# Fitting a nanobody to a mixed nonpolar and charged site on Peptidase A2A

This site on Peptidase A2A, from an Anaerolineae bacterium, combines a largely nonpolar stretch of loop and strand with nearby arginines and glutamates. A binder has to cover the greasy surface while accommodating charges of both signs, which are costly to remove from water without a partner. The binder here is a nanobody (VHH). All structures and binding changes are computational predictions, not observations.

Target sequence: MTERYPLVGLSLGMVLTEGRFFGPITVRDSVLLLDTGSSLTTIQTQLAIELGLDPHSATEYRAIRTFDGLVRLPVVRVPRVRVLGQQIENLAVACADFSPRLGLDGVLGLNFLQHFDLRINFREKFIELQ

Starting nanobody: DVQLVESGGGSVQAGGSLRLSCAASGRTFSIDNNAWFRQAPGKEREFVVAIFREEDYTSYADSVKGRFTISVDNAKDTVYLQMNSLKPEDTAVYYCAAVEDNRRRREVKVYWGLGTQVTVSS

This is the structural model for those sequences.
């Protein structure tokens, strides 16, 4: 049975979800913008640092399309990411500095979502992954 | 205070196995979040493995994945590191660690053991 999760953030024009990120010796809960328009999951650089993943010494980079063009971001490999009752091991995650005023820790992109059946019901205000 | 004591270190030929033990004493602290680190001569201390029992989560450094296994014996309040297929590169002092990860305060405290020497000869 797939668990239903409440839709959050609609009053802000966003679909927000909680993600759990697992580093080598740390676990952090996070607020993520669900974004089927993003190819790669992206988190705050500080969150990656707290997870012990050292984005400043990254050897992997990815170009991410933004409104102003392509931006090259460092990529870390997160040992486990759990979102909406599903998880992926060794997920490639870009690191960027989002405005702290937005209260977002990151963006959940297609490299996570494409592995699952995503259902968003705006009328009944729930989300599922299976 | 948490006091951690490692044992089981020693010398072994490449390809051999060792099992390290880490015992906690002097407190009622659960060892739900435990790790092993190691430090080779002239290098910084590096992460080897951690176990988070509440999360059903175990994390291994890439260099030891598939060769090392962490386990916990709740009855003995003891953490083990089974090290198989040992290589000369595994030579180091191995430190047991208890990890207190406060997610609300976003703070991590690591309580270190005394260390046990592992030497792998070619």
């Amino acid at each position: 049975m797939t668990e239903r999760y409440p839709l959050v953030g609609l009053s802000l024009g966003m679909v927000l979800t909680e993600g759990r990120f697992f580093g080598p010796i740390t676990v952090r809960d996070s607020v993520l913008l669900l974004d089927t328009g993003s190819s790669l999951t992206t988190i705050q650089t500080q969150l990656a640092i707290e997870l012990g993943l050292d984005p400043h010494s990254a050897t992997e980079y990815r170009a991410i399309r933004t409104f102003d063009g392509l931006v090259r971001l460092p990529v870390v490999r997160v040992p486990r990411v759990r979102v909406l009752g599903q998880q992926i091991e060794n997920l490639a995650v870009a690191c960027a500095d989002f405005s702290p005023r937005l209260g977002l820790d990151g963006v959940l992109g297609l490299n996570f979502l494409q592995h699952f059946d995503l259902r968003i019901n705006f009328r009944e205000k729930f989300i599922e992954l299976q | 205070d948490v006091q951690l004591v490692e044992s089981g270190g020693g010398s072994v030929q490449a390809g051999g196995s060792l099992r390290l033990s880490c015992a906690a004493s002097g407190r009622t602290f659960s060892i739900d979040n435990n790790a092993w680190f190691r430090q080779a001569p002239g290098k910084e201390r590096e992460f080897v493995v951690a176990i988070f029992r509440e999360e059903d989560y175990t994390s291994y450094a890439d260099s030891v994945k598939g060769r090392f296994t962490i386990s916990v014996d709740n009855a003995k309040d003891t953490v083990y590191l089974q090290m198989n297929s040992l290589k000369p590169e595994d030579t180091a002092v191995y430190y047991c660690a208890a990890v207190e990860d406060n997610r609300r305060r976003r703070e991590v405290k690591v309580y270190w053991g005394l260390g046990t020497q592992v030497t792998v000869s070619s």

Numbering is sequential along each chain and follows no antibody scheme. Initially, binder Phe37, Phe47, Phe52 and Val99 gather around target Ile25. CDR2 reaches target Arg20, Arg80 and Arg82, while CDR3 meets Arg28 and Glu50. Each trial modifies the working design, meaning the best one so far, and is compared with it.

## 1. A50L/Y57M

The predicted effect of A50L/Y57M on binding is strongly detrimental. In CDR2, Ala50 grazes target Pro24 and Ile25, while Tyr57 rests against target Phe22, Pro79 and Arg80 and hydrogen-bonds to the Gly23 backbone. Leucine may crowd the loop, and methionine lacks the ring and hydroxyl. The variant has no reliable pose, however, and neither replacement can be blamed alone.

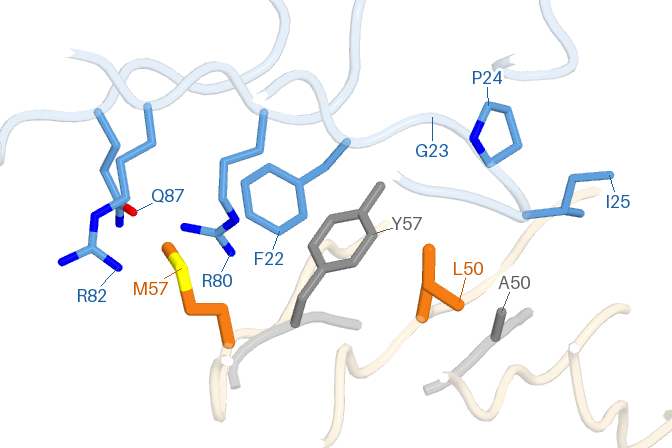
A50L/Y57M near target Phe22, Pro24, Ile25 and Arg80, with old side chains gray, new ones orange and target residues blue. Dashes in these pictures mark polar contacts in a single prediction; the text goes by what most predictions agree on, which may be fewer bonds.

## 2. D56R/D101S

Following D56R/D101S, the complex is predicted to be far less stable. The backbone of binder Asp56 hydrogen-bonds to target Arg80. In CDR3, Asp101 touches target Thr26, bonds to the Val27 backbone and forms a salt bridge with Arg28. The variant cannot be placed with confidence, but removing two acids and adding an arginine plausibly suits this arginine-rich surface poorly.

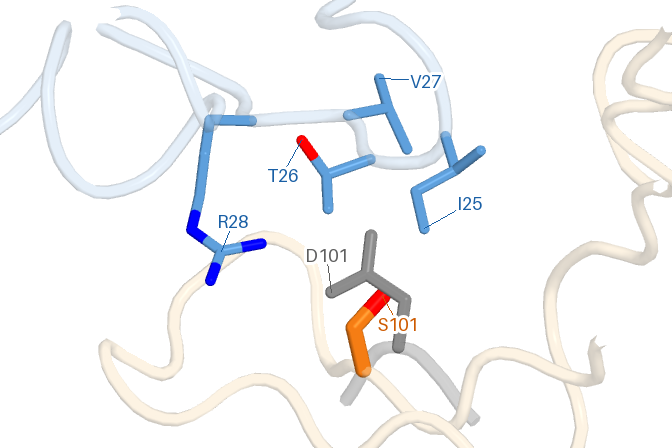
D101S beside target Ile25, Thr26, Val27 and Arg28.

## 3. R103D

Here R103D lowers predicted binding. Arg103 in CDR3 lies against target Val27, close to the like charge of Arg20. Aspartate instead forms a salt bridge with target Arg28 and a hydrogen bond to the Asp29 backbone, but also approaches the negative charge of Asp29. That repulsion and the lost Val27 contact may outweigh the new pairing.

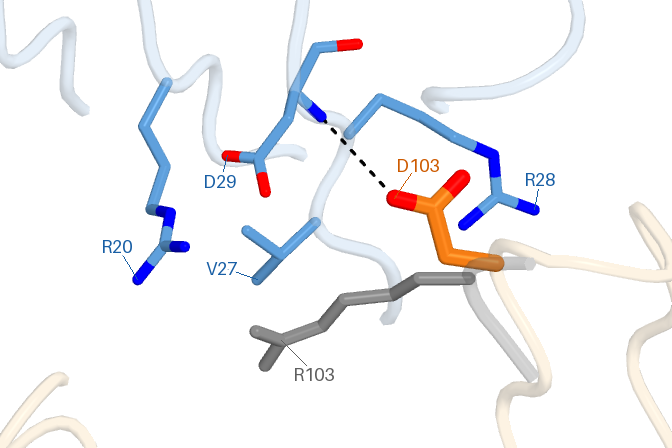
R103D with target Arg20, Val27, Arg28 and Asp29.

## 4. R106W

Under R106W, computed affinity for the target goes down. Arg106 in CDR3 makes a salt bridge with target Glu50, although it also sits near target Arg28. Tryptophan gives no dependable pose, so it is only an inference that a bulky, neutral ring is a poor partner for Glu50.

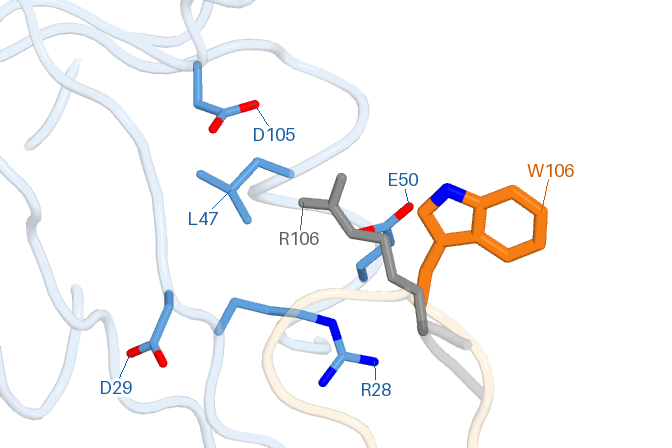
R106W near target Arg28, Leu47 and Glu50.

## 5. D101H/V108F

The modelled effect of D101H/V108F on binding is severely detrimental. Histidine removes the carboxylate that pairs with target Arg28. Phenylalanine adds bulk to CDR3 where Val108 only brushes target Ile25, Thr26 and Arg28. Either could be responsible, and the new contacts are uncertain. The starting sequence remains the working design.

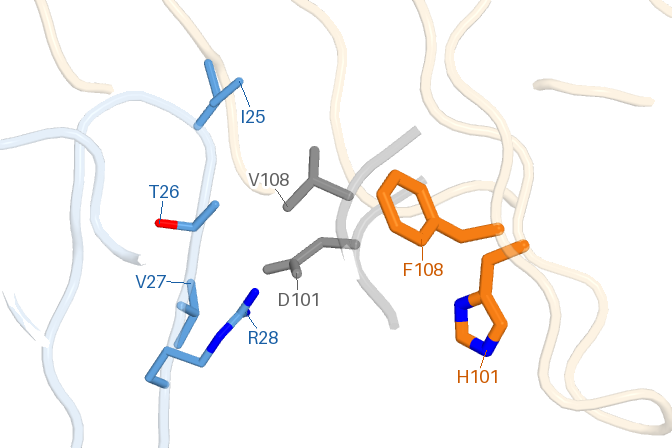
D101H/V108F laid onto the earlier design's pose, beside target Ile25, Thr26, Val27 and Arg28.

## 6. F29S

Following F29S, the modelled complex is more stable. Neither phenylalanine nor serine at this CDR1 position keeps a consistent contact with the target. Nearby binder Asn33 does gain contact with target Ile25, so the loop may settle differently, but direct contacts do not explain the result. F29S joins the working design.

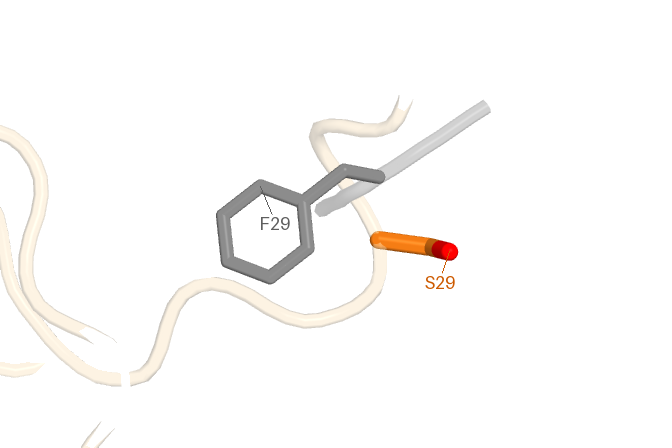
F29S, with no target residue close enough to be drawn.

## 7. Y57F/V108I

Here Y57F/V108I keeps predicted binding about steady. Phe57 loses the hydrogen bond to target Gly23, retains the ring contacts and reaches Glu89, while Ile108 sits more firmly against target Thr26. Elsewhere, binder Phe52 trades target Pro24 for Phe22, and the binder's Glu55 backbone bonds to target Arg80, but binder Asn33 and Phe47 lose packing against Ile25. Gains and losses may cancel, and neither replacement is kept.

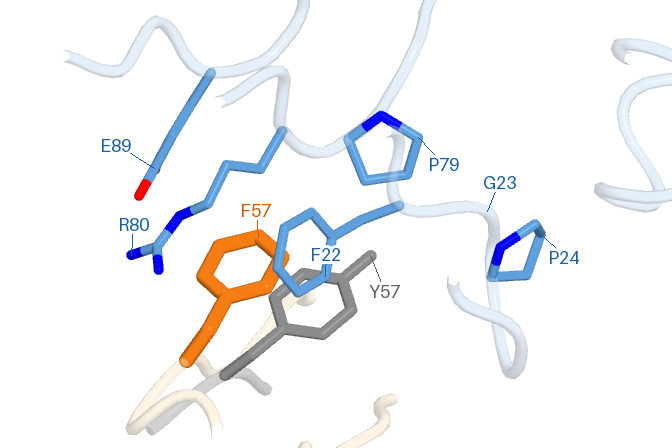
Y57F among target Phe22, Gly23, Pro79, Arg80 and Glu89.

## 8. F52I

Under F52I, expected affinity goes down. Phe52 in CDR2 spans target Pro24 through Val27, and isoleucine covers the same stretch except Pro24. Binder Asn33 and Phe47 also lose packing against target Ile25, and binder Asp56 loses its bond to Arg80. New contacts from binder Glu55 and Arg103 to target Val27 apparently do not compensate. A flat ring may cover this surface better than a smaller, branched chain.

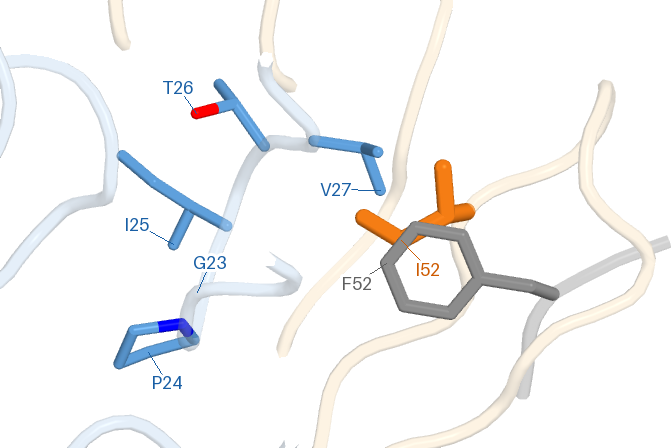
F52I alongside target Gly23 through Val27.

## 9. R106Q

The computed effect of R106Q on binding is detrimental. Glutamine removes the positive charge near target Arg28, but gives up the salt bridge to Glu50 and only skims both residues. Relieving a repulsion seems insufficient when the hold on Glu50 goes with it.

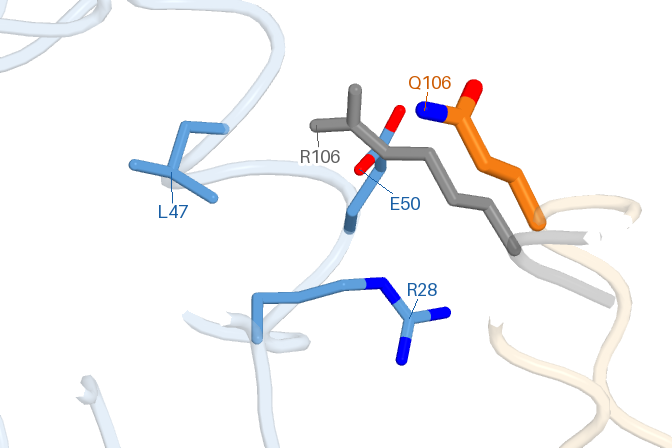
R106Q with target Arg28, Leu47 and Glu50.

## 10. N33P/Y57F

Following N33P/Y57F, the complex is predicted to be less stable. Asn33 in CDR1 touches target Ile25 and hydrogen-bonds to its backbone, whereas proline makes no lasting contact. Phe57 again keeps the ring contacts without the bond to target Gly23. Since Y57F appears in the neutral trial 7, proline is the likelier cause, although neither trial isolates it.

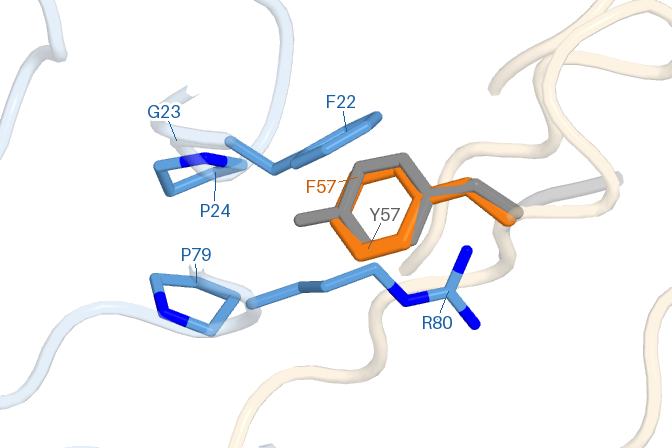
Y57F near target Phe22, Gly23, Pro79 and Arg80.

## 11. F52W

Here F52W sharply lowers modelled binding. Tryptophan touches the same target residues as phenylalanine, Pro24 through Val27. The losses lie nearby: binder Tyr57 leaves target Pro79, and binder Ser59 leaves target Pro24. The larger ring may displace the rest of CDR2, though the contacts only partly explain so large a drop.

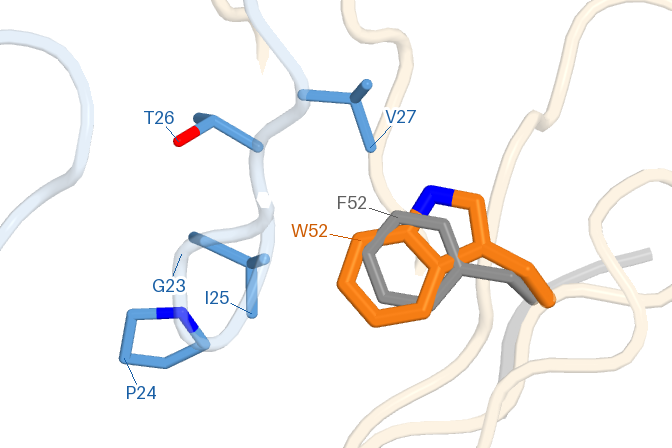
F52W beside target Gly23 through Val27.

## 12. D101E/R103I

Under D101E/R103I, predicted affinity goes down steeply. Glutamate preserves the charge of binder Asp101, but its extra methylene could misalign the bonds to target Val27 and Arg28. Isoleucine removes a like charge near target Arg20 and changes the shape facing Val27. Without a trustworthy pose, both explanations are tentative. The working design still carries only F29S.

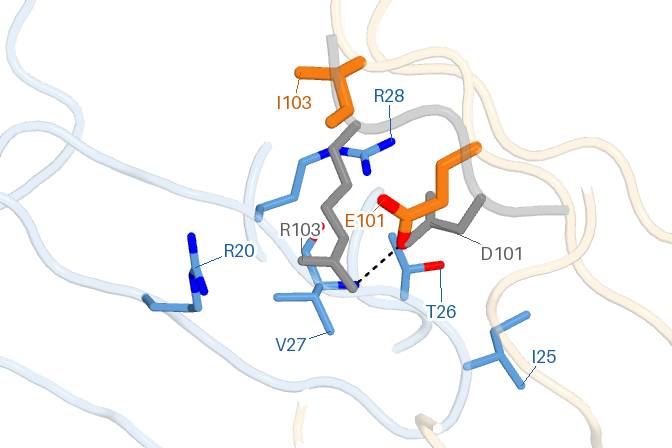
D101E/R103I with target Arg20, Thr26, Val27 and Arg28.

## 13. Y57T/R106H

The predicted effect of Y57T/R106H on binding is favorable. Thr57 gives up target Gly23 and Pro79, but stays against Phe22 and Arg80 and now hydrogen-bonds to the latter. His106 touches and hydrogen-bonds to target Glu50. Being mostly neutral, histidine may retain that partner while easing repulsion from target Arg28.

The pose also shifts. Binder Phe37 gains target Pro24, Phe47 trades Ile25 for Pro79, and Phe52 trades Pro24 for Phe22, while binder Asn33 loses packing against Ile25. The credit cannot be divided between the replacements, and both enter the working design.

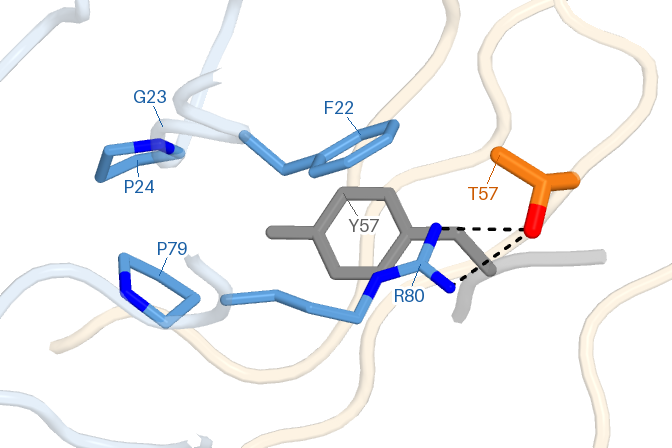
Y57T among target Phe22, Gly23, Pro79 and Arg80.

## 14. T57D/S59V

Following T57D/S59V, the computed complex is more stable. Asp57 still touches target Phe22 and replaces threonine's hydrogen bond with salt bridges to Arg80 and Arg82. Also in CDR2, Val59 gives up serine's hydrogen bond to target Arg80 and nestles against Phe22, Pro79 and Arg80. Framework Asp62 gains contact with target Asn90.

The pair plausibly matches both sides of this patch's chemistry, with an acid for the arginine tips and a hydrocarbon for the nonpolar surface beside them. Both replacements are carried forward.

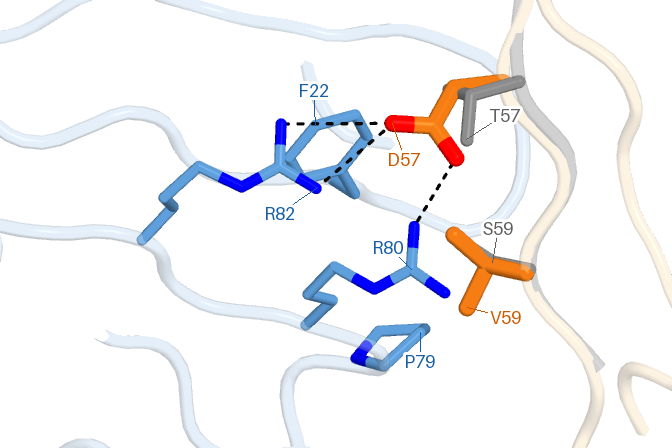
T57D/S59V with target Phe22, Pro79, Arg80 and Arg82.

## 15. F52I/E55D

Here F52I/E55D lowers expected binding. Phe52 now covers target Phe22, Thr26 and Val27, while isoleucine reaches only Val27. In the same loop, Asp55 exchanges glutamate's contact with target Val27 for a salt bridge to Arg20. Lost aromatic coverage would agree with trial 8, but the separate effect of E55D is unknown. Neither is kept.

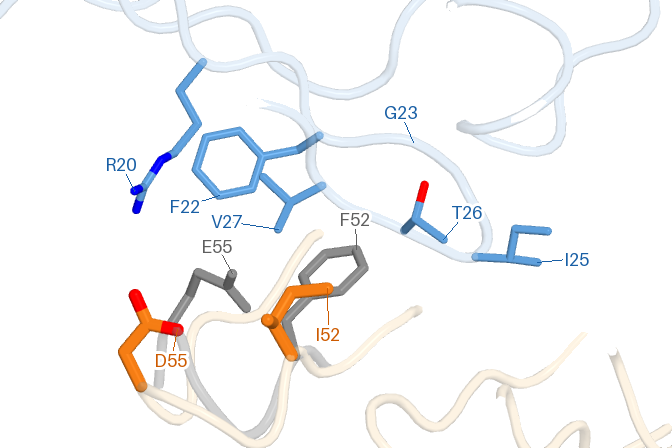
F52I/E55D near target Arg20, Phe22, Thr26 and Val27.

## What this target wants from a binder

The best design overall carries F29S/Y57D/S59V/R106H. It is predicted to bind far better than the starting nanobody, and its interface is modelled with confidence.

Final sequence: DVQLVESGGGSVQAGGSLRLSCAASGRTSSIDNNAWFRQAPGKEREFVVAIFREEDDTVYADSVKGRFTISVDNAKDTVYLQMNSLKPEDTAVYYCAAVEDNRRRHEVKVYWGLGTQVTVSS

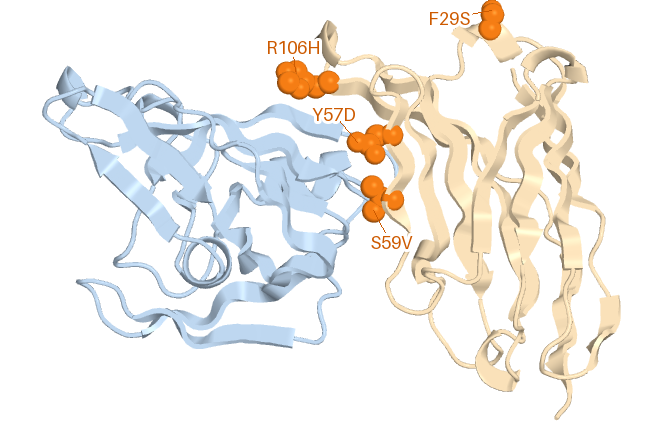
The whole final complex, with the target pale blue, the binder pale orange and side chains that differ from the start as orange spheres.

The predictions favor a nonpolar center, with binder Phe37, Phe47, Phe52, Val99 and Val108 covering the target stretch from Phe22 to Val27. Phenylalanine suits position 52 better than either isoleucine or tryptophan. In CDR1, Asn33 bonds to the target's Ile25 backbone, and serine at 29 appears to help indirectly.

Around that center, they favor closely matched partners: aspartate at binder 57 for target Arg80 and Arg82, together with valine at 59 for target Phe22 and Pro79. Binder Asp101 pairs with target Arg28. Position 106 seems to need a side chain that engages target Glu50, as histidine does, although its gain is seen only alongside Y57T.

The predictions argue against resizing binder Phe52, putting tryptophan or glutamine at 106, or placing aspartate at 103 near target Asp29. They also discourage replacing Asp101 or introducing proline at 33, though that evidence comes entirely from paired replacements.